# A minibinder against pyridoxamine 5'-phosphate oxidase

The target was a Caulobacteraceae pyridoxamine 5'-phosphate oxidase, or possibly one domain of it. The site lay across a helix, several strands and the loop running between them.

Target sequence: MPAPHLTTASLQAKIFALLDDRHLMALATNRPDGWPQVTLVNYFRLEQSLYFLVATDSQKLANIKRDPRVSIAIGAGKTGPYSLSMAAQASEVTDFDQVERLNRTIQTLPQASGFTPHPGTSSVVLLQARPSIITLMDYAEPPGHRETVKVVESVSFERL

The starting binder, 63 residues long: MAWVDENGDLHFKTDDGDILIVLPSGPAAVVAAKILFRSLMPDIDPEEYDRIMKKFEEAREKQ

Computed backbone of the complex, before any changes:
């Protein structure tokens, strides 16, 4: 009944499938006083990155500009009792080549329905979170199972 | 609804009418606009979408 340990490629595919099954992440940013700020943010995945919109006058954008390290949690969804925890760096999307690739690609992506607008009037910017460490937590098997990977290259993972 | 104002900024007013999102020009503004249209106005008439996006893109080129 238990399958052998997942290969690195199979684990990567599973992580990507789980990211695509969800649309909301808990995003932790670093306040100047050292108290983490946690908010819920809609996202979409392209390759190994998560993209999300934030208000330009938001505390989370100010935190990210000062310290780009963020932590991310993505909870269980429809595809089973799995969650993801990530260490990542976030930055505003400004590179012309990246913008052109995103512009061409996003038109074909199905993922849009989960975005929830923030209340009131606000200007928004697009941010990219680039994970460096991803932990998959699998609660389907007692007592729970955990797999941790390091993101080594822009398109590959390395099992830790 | 969505429109481009005289400064070239793209505005969205949500169906409940109380939320106004303004998307000023910037390097990733077209990508952000596409995300917002897909989320806030998934049923927009394609010709209207194309007209608004063209106007938004042209306004950015002048900046």
């Amino acid at each position: 009944m238990p399958a052998p340990h997942l290969t690195t490629a199979s684990l990567q595919a599973k992580i990507f499938a789980l990211l695509d099954d969800r649309h909301l992440m808990a995003l932790a940013t670093n306040r100047p006083d050292g108290w983490p700020q946690v908010t819920l943010v809609n996202y979409f995945r392209l390759e190994q990155s998560l993209y999300f919109l934030v208000a330009t006058d938001s505390q989370k954008l100010a935190n990210i500009k000062r310290d780009p390290r963020v932590s991310i949690a993505i909870g269980a969804g429809k595809t089973g009792p799995y969650s993801l925890s990530m260490a990542a760096q976030a930055s505003e999307v400004t590179d012309f080549d990246q913008v052109e690739r995103l512009n061409r690609t996003i038109q074909t992506l199905p993922q849009a329905s989960g975005f929830t607008p923030h209340p009131g009037t606000s200007s928004v910017v697009l941010l990219q979170a680039r994970p460096s460490i991803i932990t998959l937590m699998d609660y389907a098997e007692p007592p729970g199972h955990r797999e941790t990977v390091k993101v080594v290259e822009s398109v590959s993972f390395e099992r830790l | 609804m969505a429109w481009v104002d005289e400064n070239g900024d793209l505005h969205f007013k949500t169906d409940d009418g109380d939320i106004l999102i303004v998307l000023p020009s910037g390097p990733a503004a077209v990508v952000a606009a596409k995300i917002l249209f897909r989320s806030l106005m998934p049923d927009i008439d394609p010709e209207e979408y194309d007209r608004i996006m063209k106007k938004f893109e042209e306004a950015r080129e002048k900046q």

All structures and outcomes here were computed, and none was tested experimentally.

At the outset, the binder's third strand paired with the target backbone at Gly120 and Ser122, while its first helix covered target Phe44, Leu53, Ile106 and Leu126. Each mutant was built on, and compared with, the incumbent, the best design so far.

## The binder's first helix and its neighbors

The first mutant combined A32L and L36K. Binder Ala32 had grazed target Leu53, and Leu36 had rested on target Leu53 and Phe115. The pair was a large predicted loss for binding. No reliable pose emerged; leucine may have crowded the site, or lysine may have buried a charge among hydrophobic groups.

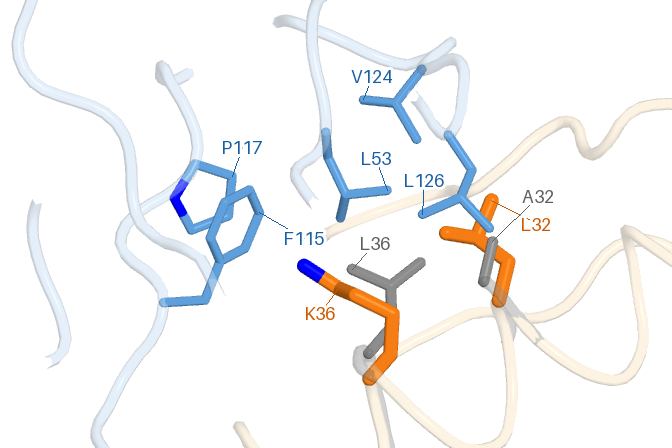
L36K and A32L near target Leu53, Phe115 and Val124, with old side chains gray, new ones orange and target residues blue. The close-ups each come from a single predicted structure, whose polar contacts are dashed; the discussion ignores those that don't recur across predictions.

Next came V22Y, A32L and L40F. Binder Val22 had made a backbone hydrogen bond with target Ser122, while Ala32 brushed target Leu53 and Leu40 brushed Phe115 and Pro117. Predicted binding got much worse. The model could not place the binder with confidence, and any of the three bulkier side chains might have interfered.

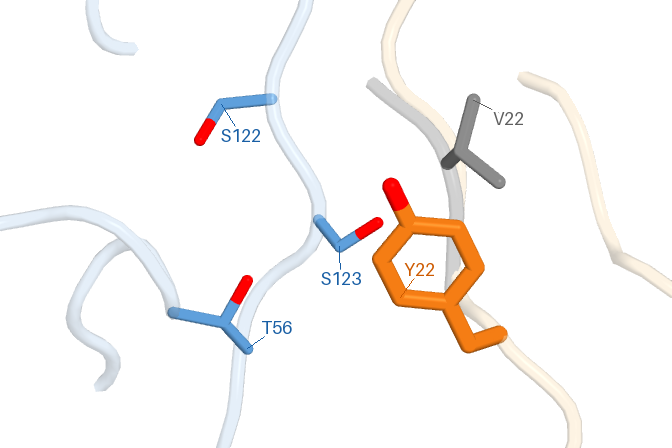
V22Y, laid onto the earlier pose, near target Thr56, Ser122 and Ser123.

P24N and R38Y replaced a proline lying against target Ser123 and an arginine hydrogen-bonded to the backbone of target Ile106 and Leu109. Here the swaps sharply lowered predicted binding. The pose was uncertain. Arginine can cap the exposed carbonyls at a helix end, which tyrosine would probably do poorly.

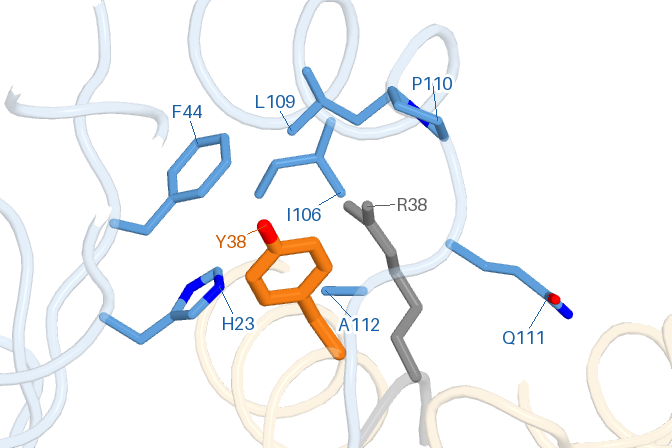
R38Y near target Ile106, Leu109 and Ala112.

Another mutant carried V30F, R38M and L40G. Binder Val30 had only skimmed target Asn103, Arg38 had held the target backbone, and Leu40 had grazed the target loop. When these were modeled, the complex was greatly destabilized. No dependable arrangement remained. Methionine cannot donate side-chain hydrogen bonds, and glycine may have loosened the binder's helix.

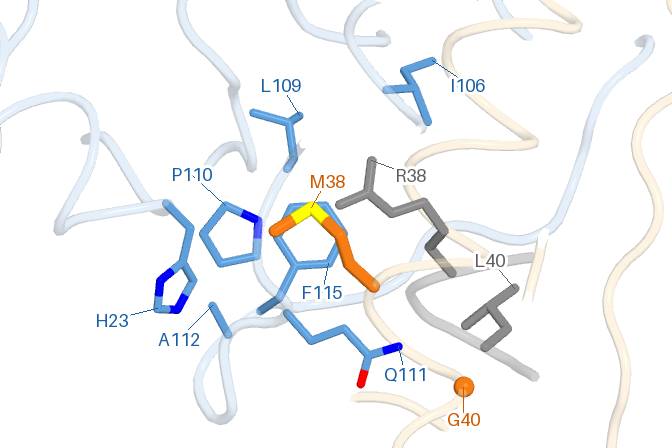
R38M and L40G near target Ile106, Leu109 and Phe115.

I35N and R38I altered that same arginine and binder Ile35, which had nestled among target Phe44, Leu53 and Ile106. In this variant, the predicted interaction was severely weakened. The binder found no convincing position, plausibly because a polar group now faced a greasy patch and a hydrocarbon faced backbone carbonyls.

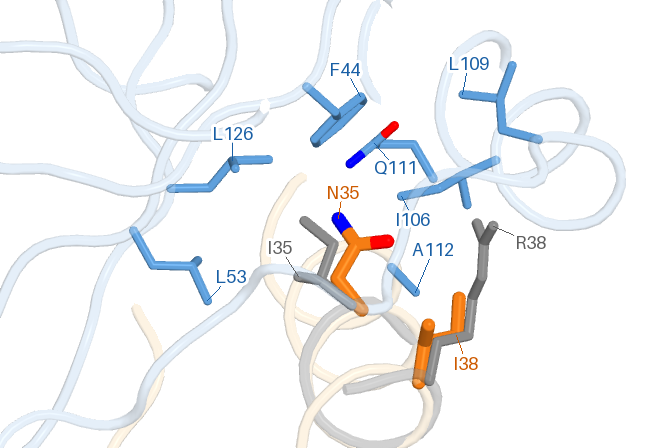
I35N and R38I, laid onto the earlier pose, near target Phe44, Leu53, Ile106 and Leu109.

D18N and R38K changed binder Asp18, in faint contact with target Gly120, and again the backbone-bonded Arg38. The swaps badly compromised predicted affinity. The pose was again unresolved. Lysine kept the charge, so arginine's branched hydrogen-bonding head may have mattered, though D18N could have contributed.

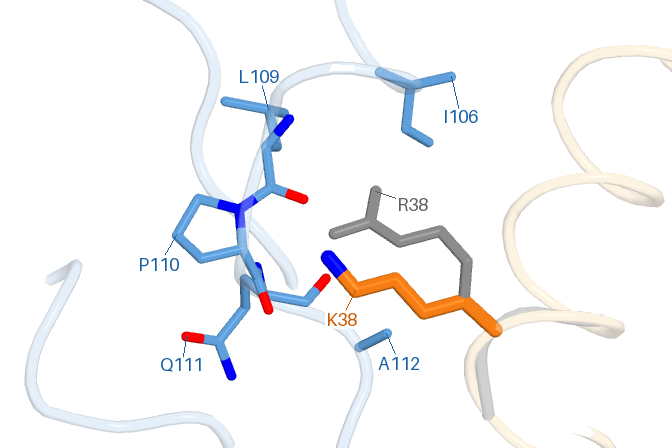
R38K, laid onto the earlier pose, near target Ile106, Leu109 and Ala112.

## The strand edge and the start of the helix

L20F, A32V and K55E came together. Binder Leu20 had bonded through its backbone to target Gly120 and Ser122 and leaned on Thr121; Ala32 had grazed target Leu53; Lys55 had no regular partner. The trio was a predicted gain for binding and became the incumbent.

Binder Phe20 now met target Thr116, Val32 packed against target Leu53 and Leu126, and Glu55 stayed clear. The strand pairing shifted, with binder Ile21 bonding to the backbone of target Ser122 and Val124 as Val22 let go. Valine may have filled a space too tight for leucine, but no swap was tested alone.

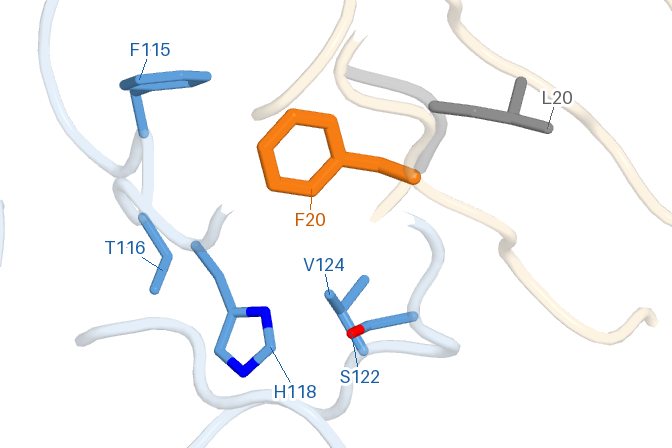
L20F, with the old binder laid onto the new pose, near target Phe115, Thr116 and Val124.

V30G and E61A removed binder Val30, which barely reached target Asn103, and Glu61, which had no lasting target contact. Predicted binding got better, and both swaps were carried forward. Neither new residue engaged the target, although binder Leu36 regained target Phe115. The helix may have settled differently, but the contacts offered no clear explanation.

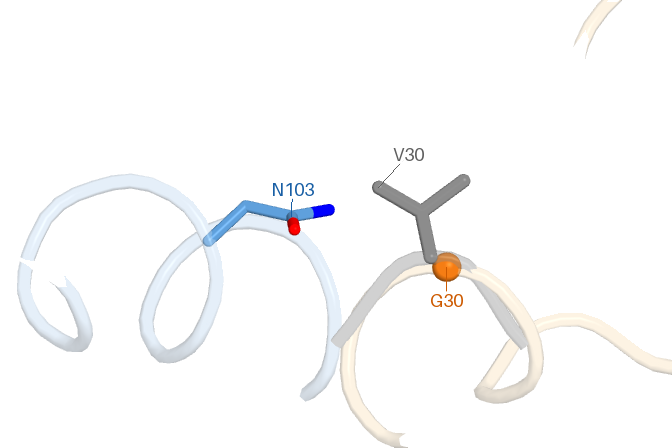
V30G near target Asn103.

Then came I19L, P27V and V31A. Binder Ile19 had lightly touched target Gly120 and Thr121, Pro27 had sat on target Thr94, and Val31 on target Leu102 and Leu126. Here the swaps lowered predicted binding steeply. No trustworthy pose resulted; alanine may have left a hydrophobic gap, and losing proline may have slackened the binder's loop.

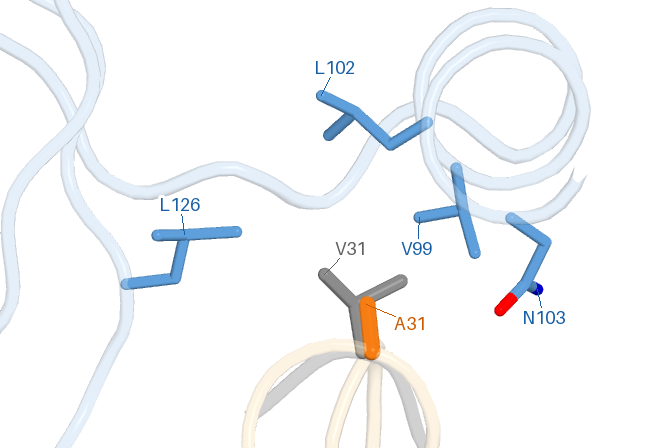
V31A, laid onto the earlier pose, near target Val99, Leu102 and Leu126.

G26R and E57M changed two binder residues without steady target contacts. When they were modeled, the complex was stabilized, and this mutant took over as incumbent. Binder Arg26 formed a salt bridge with target Glu92 and lay against Val125, while Met57 remained uninvolved. Binder Val31 also picked up target Ile106, and Val32 picked up target Val124 and Val125. The new charge pair was the likelier cause, though it was not isolated.

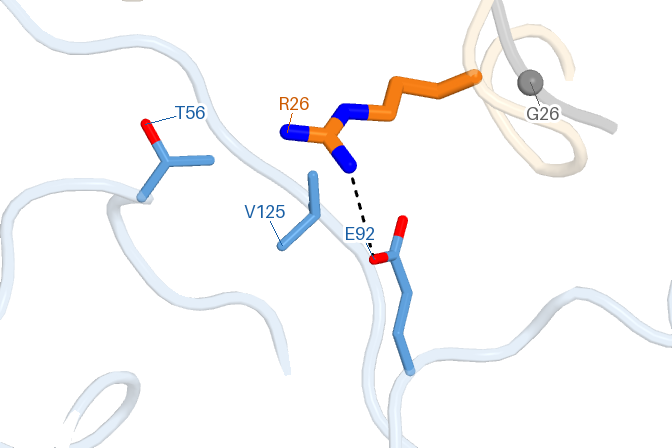
G26R near target Thr56, Glu92 and Val125.

L23F and G30N replaced binder Leu23, which rested on target Ser123, and Gly30, now just brushing target Asn103. In this variant, the predicted interaction was greatly weakened. Neither newcomer held a contact, and binder Asp18, Ile19 and Phe20 each lost one, including Ile19's backbone bond to target Gly120. The larger ring may have disturbed the strand pairing.

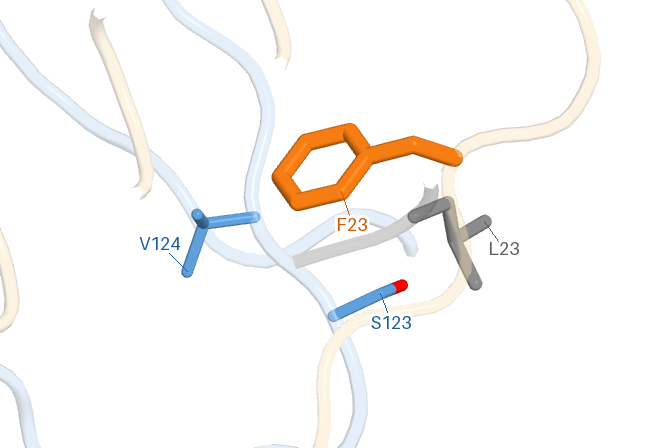
L23F near target Ser123 and Val124.

## The target's helix, loop and hydrophobic patch

K34E and L40T were tried together. Binder Lys34 had hydrogen-bonded to target Asn103 and lain along Ile106; Leu40 had skimmed target Phe115. The swaps heavily compromised predicted affinity. No credible pose was found. Glutamate is shorter and oppositely charged, so it probably could not stand in for lysine, and threonine suits helices less well than leucine.

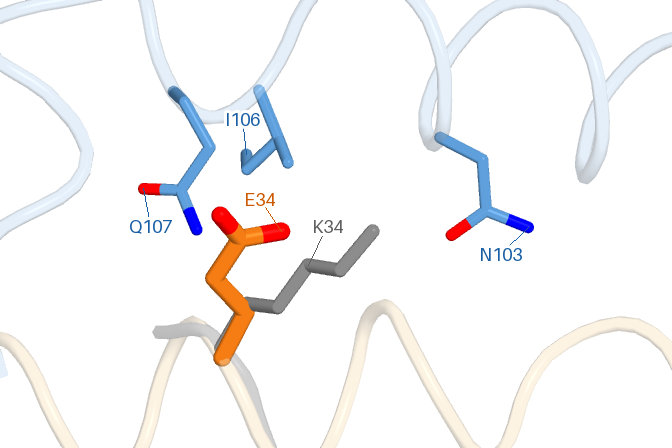
K34E, laid onto the earlier pose, near target Asn103, Ile106 and Gln107.

F20Y and R38H came next. Binder Phe20 by now lay against target Phe115, His118 and Val124, while Arg38 kept its backbone bonds and touched target Ala112 and Ser113. The pair was a large predicted loss for binding. Tyr20 met only target Phe115 and Pro117, His38 merely grazed target Leu109 and Gln111, and binder Ile19 lost its bond to target Gly120. Histidine was probably too short, and tyrosine's hydroxyl may have displaced the ring.

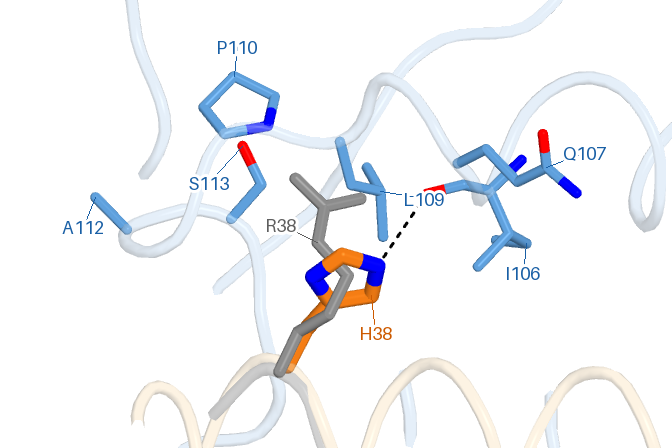
R38H near target Ile106, Leu109, Ala112 and Ser113.

I21V and I35M altered binder Ile21, backbone-bonded to target Ser122 and Val124, and Ile35, seated on target Phe44, Leu53 and Ile106. Predicted binding got far worse. Val21 lost the Ser122 bond; Met35 kept those three partners and added target Leu126, but binder Phe20, Val32 and Arg38 each shed a contact. Isoleucine's exact shape may have held the surrounding interface in place at either position.

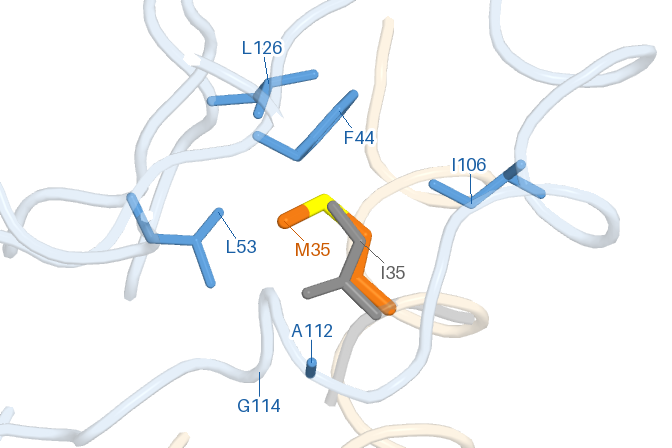
I35M near target Phe44, Leu53, Ile106 and Leu126.

K34H and L36D replaced binder Lys34, on target Asn103 and Ile106, and Leu36, on target Leu53 and Phe115. Here the swaps lowered predicted binding drastically. The binder could not be placed reliably. Aspartate, like lysine earlier, would have brought charge to a hydrophobic surface, and histidine may have lacked Lys34's reach.

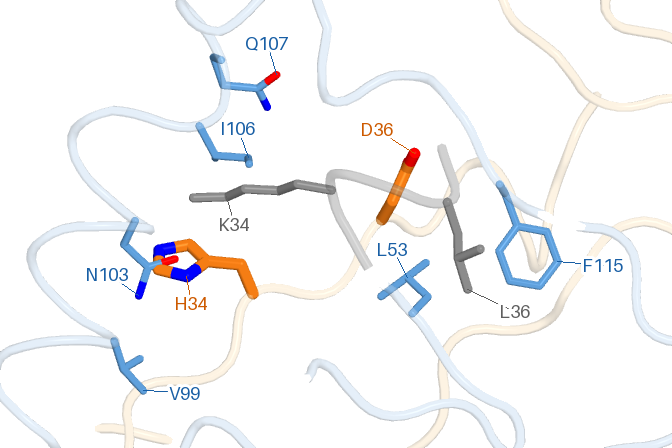
K34H and L36D, laid onto the earlier pose, near target Leu53, Asn103, Ile106 and Phe115.

L36F and R38H again changed the leucine on target Leu53 and Phe115 and the arginine bonded to the target backbone. When they were modeled, the complex was strongly destabilized. Binder Phe36 kept target Leu53 but traded Phe115 for Pro117 and Val124, and His38 only brushed target Ala112 and Ser113. Binder Lys34 and Leu40 gained contacts while Val31 and Val32 lost some, suggesting that the helix had shifted without its arginine anchor or under the larger ring.

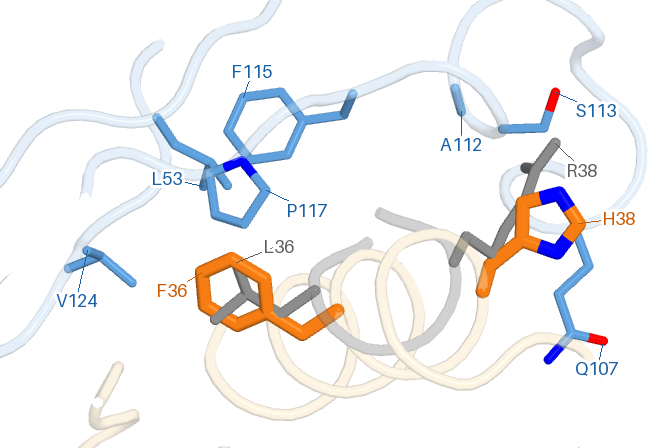
R38H and L36F near target Leu53, Ala112, Ser113 and Phe115.

## What this surface wanted

The best design carried L20F, G26R, V30G, A32V, K55E, E57M and E61A. It was predicted to bind far better than the start, with a confidently modeled interface.

Its sequence: MAWVDENGDLHFKTDDGDIFIVLPSRPAAGVVAKILFRSLMPDIDPEEYDRIMKEFMEARAKQ

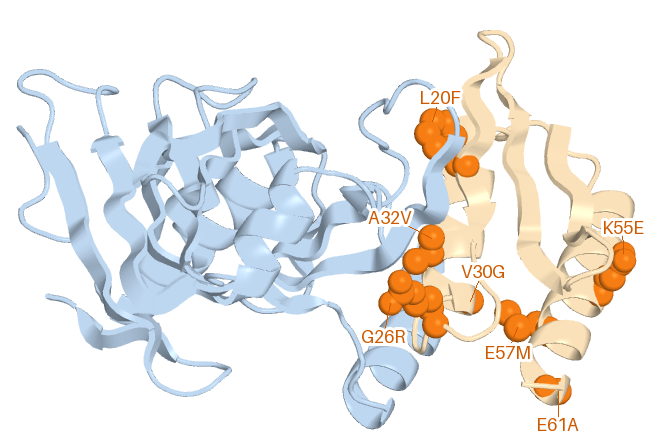
The whole final complex, target pale blue and binder pale orange, with side chains that differ from the start as orange spheres.

The predictions favored a binder strand pairing through Ile19 and Ile21 with target Gly120, Ser122 and Val124, with Phe20 against target Phe115 and Leu23 against Ser123. They favored medium-sized aliphatic residues, binder Val31, Val32, Ile35 and Leu36, over the patch around target Leu53, Ile106 and Leu126.

Long basic side chains suited the rim: binder Arg26 for target Glu92, Lys34 for Asn103, and Arg38 for the backbone of Ile106 and Leu109. Every mutant lacking Arg38 fared much worse.

The predictions argued against polar or charged residues at binder positions 35 and 36, extra bulk at 23, anything larger than valine at 32, and trimming Val31 or Ile21. Because swaps always came in groups, each preference remained an inference.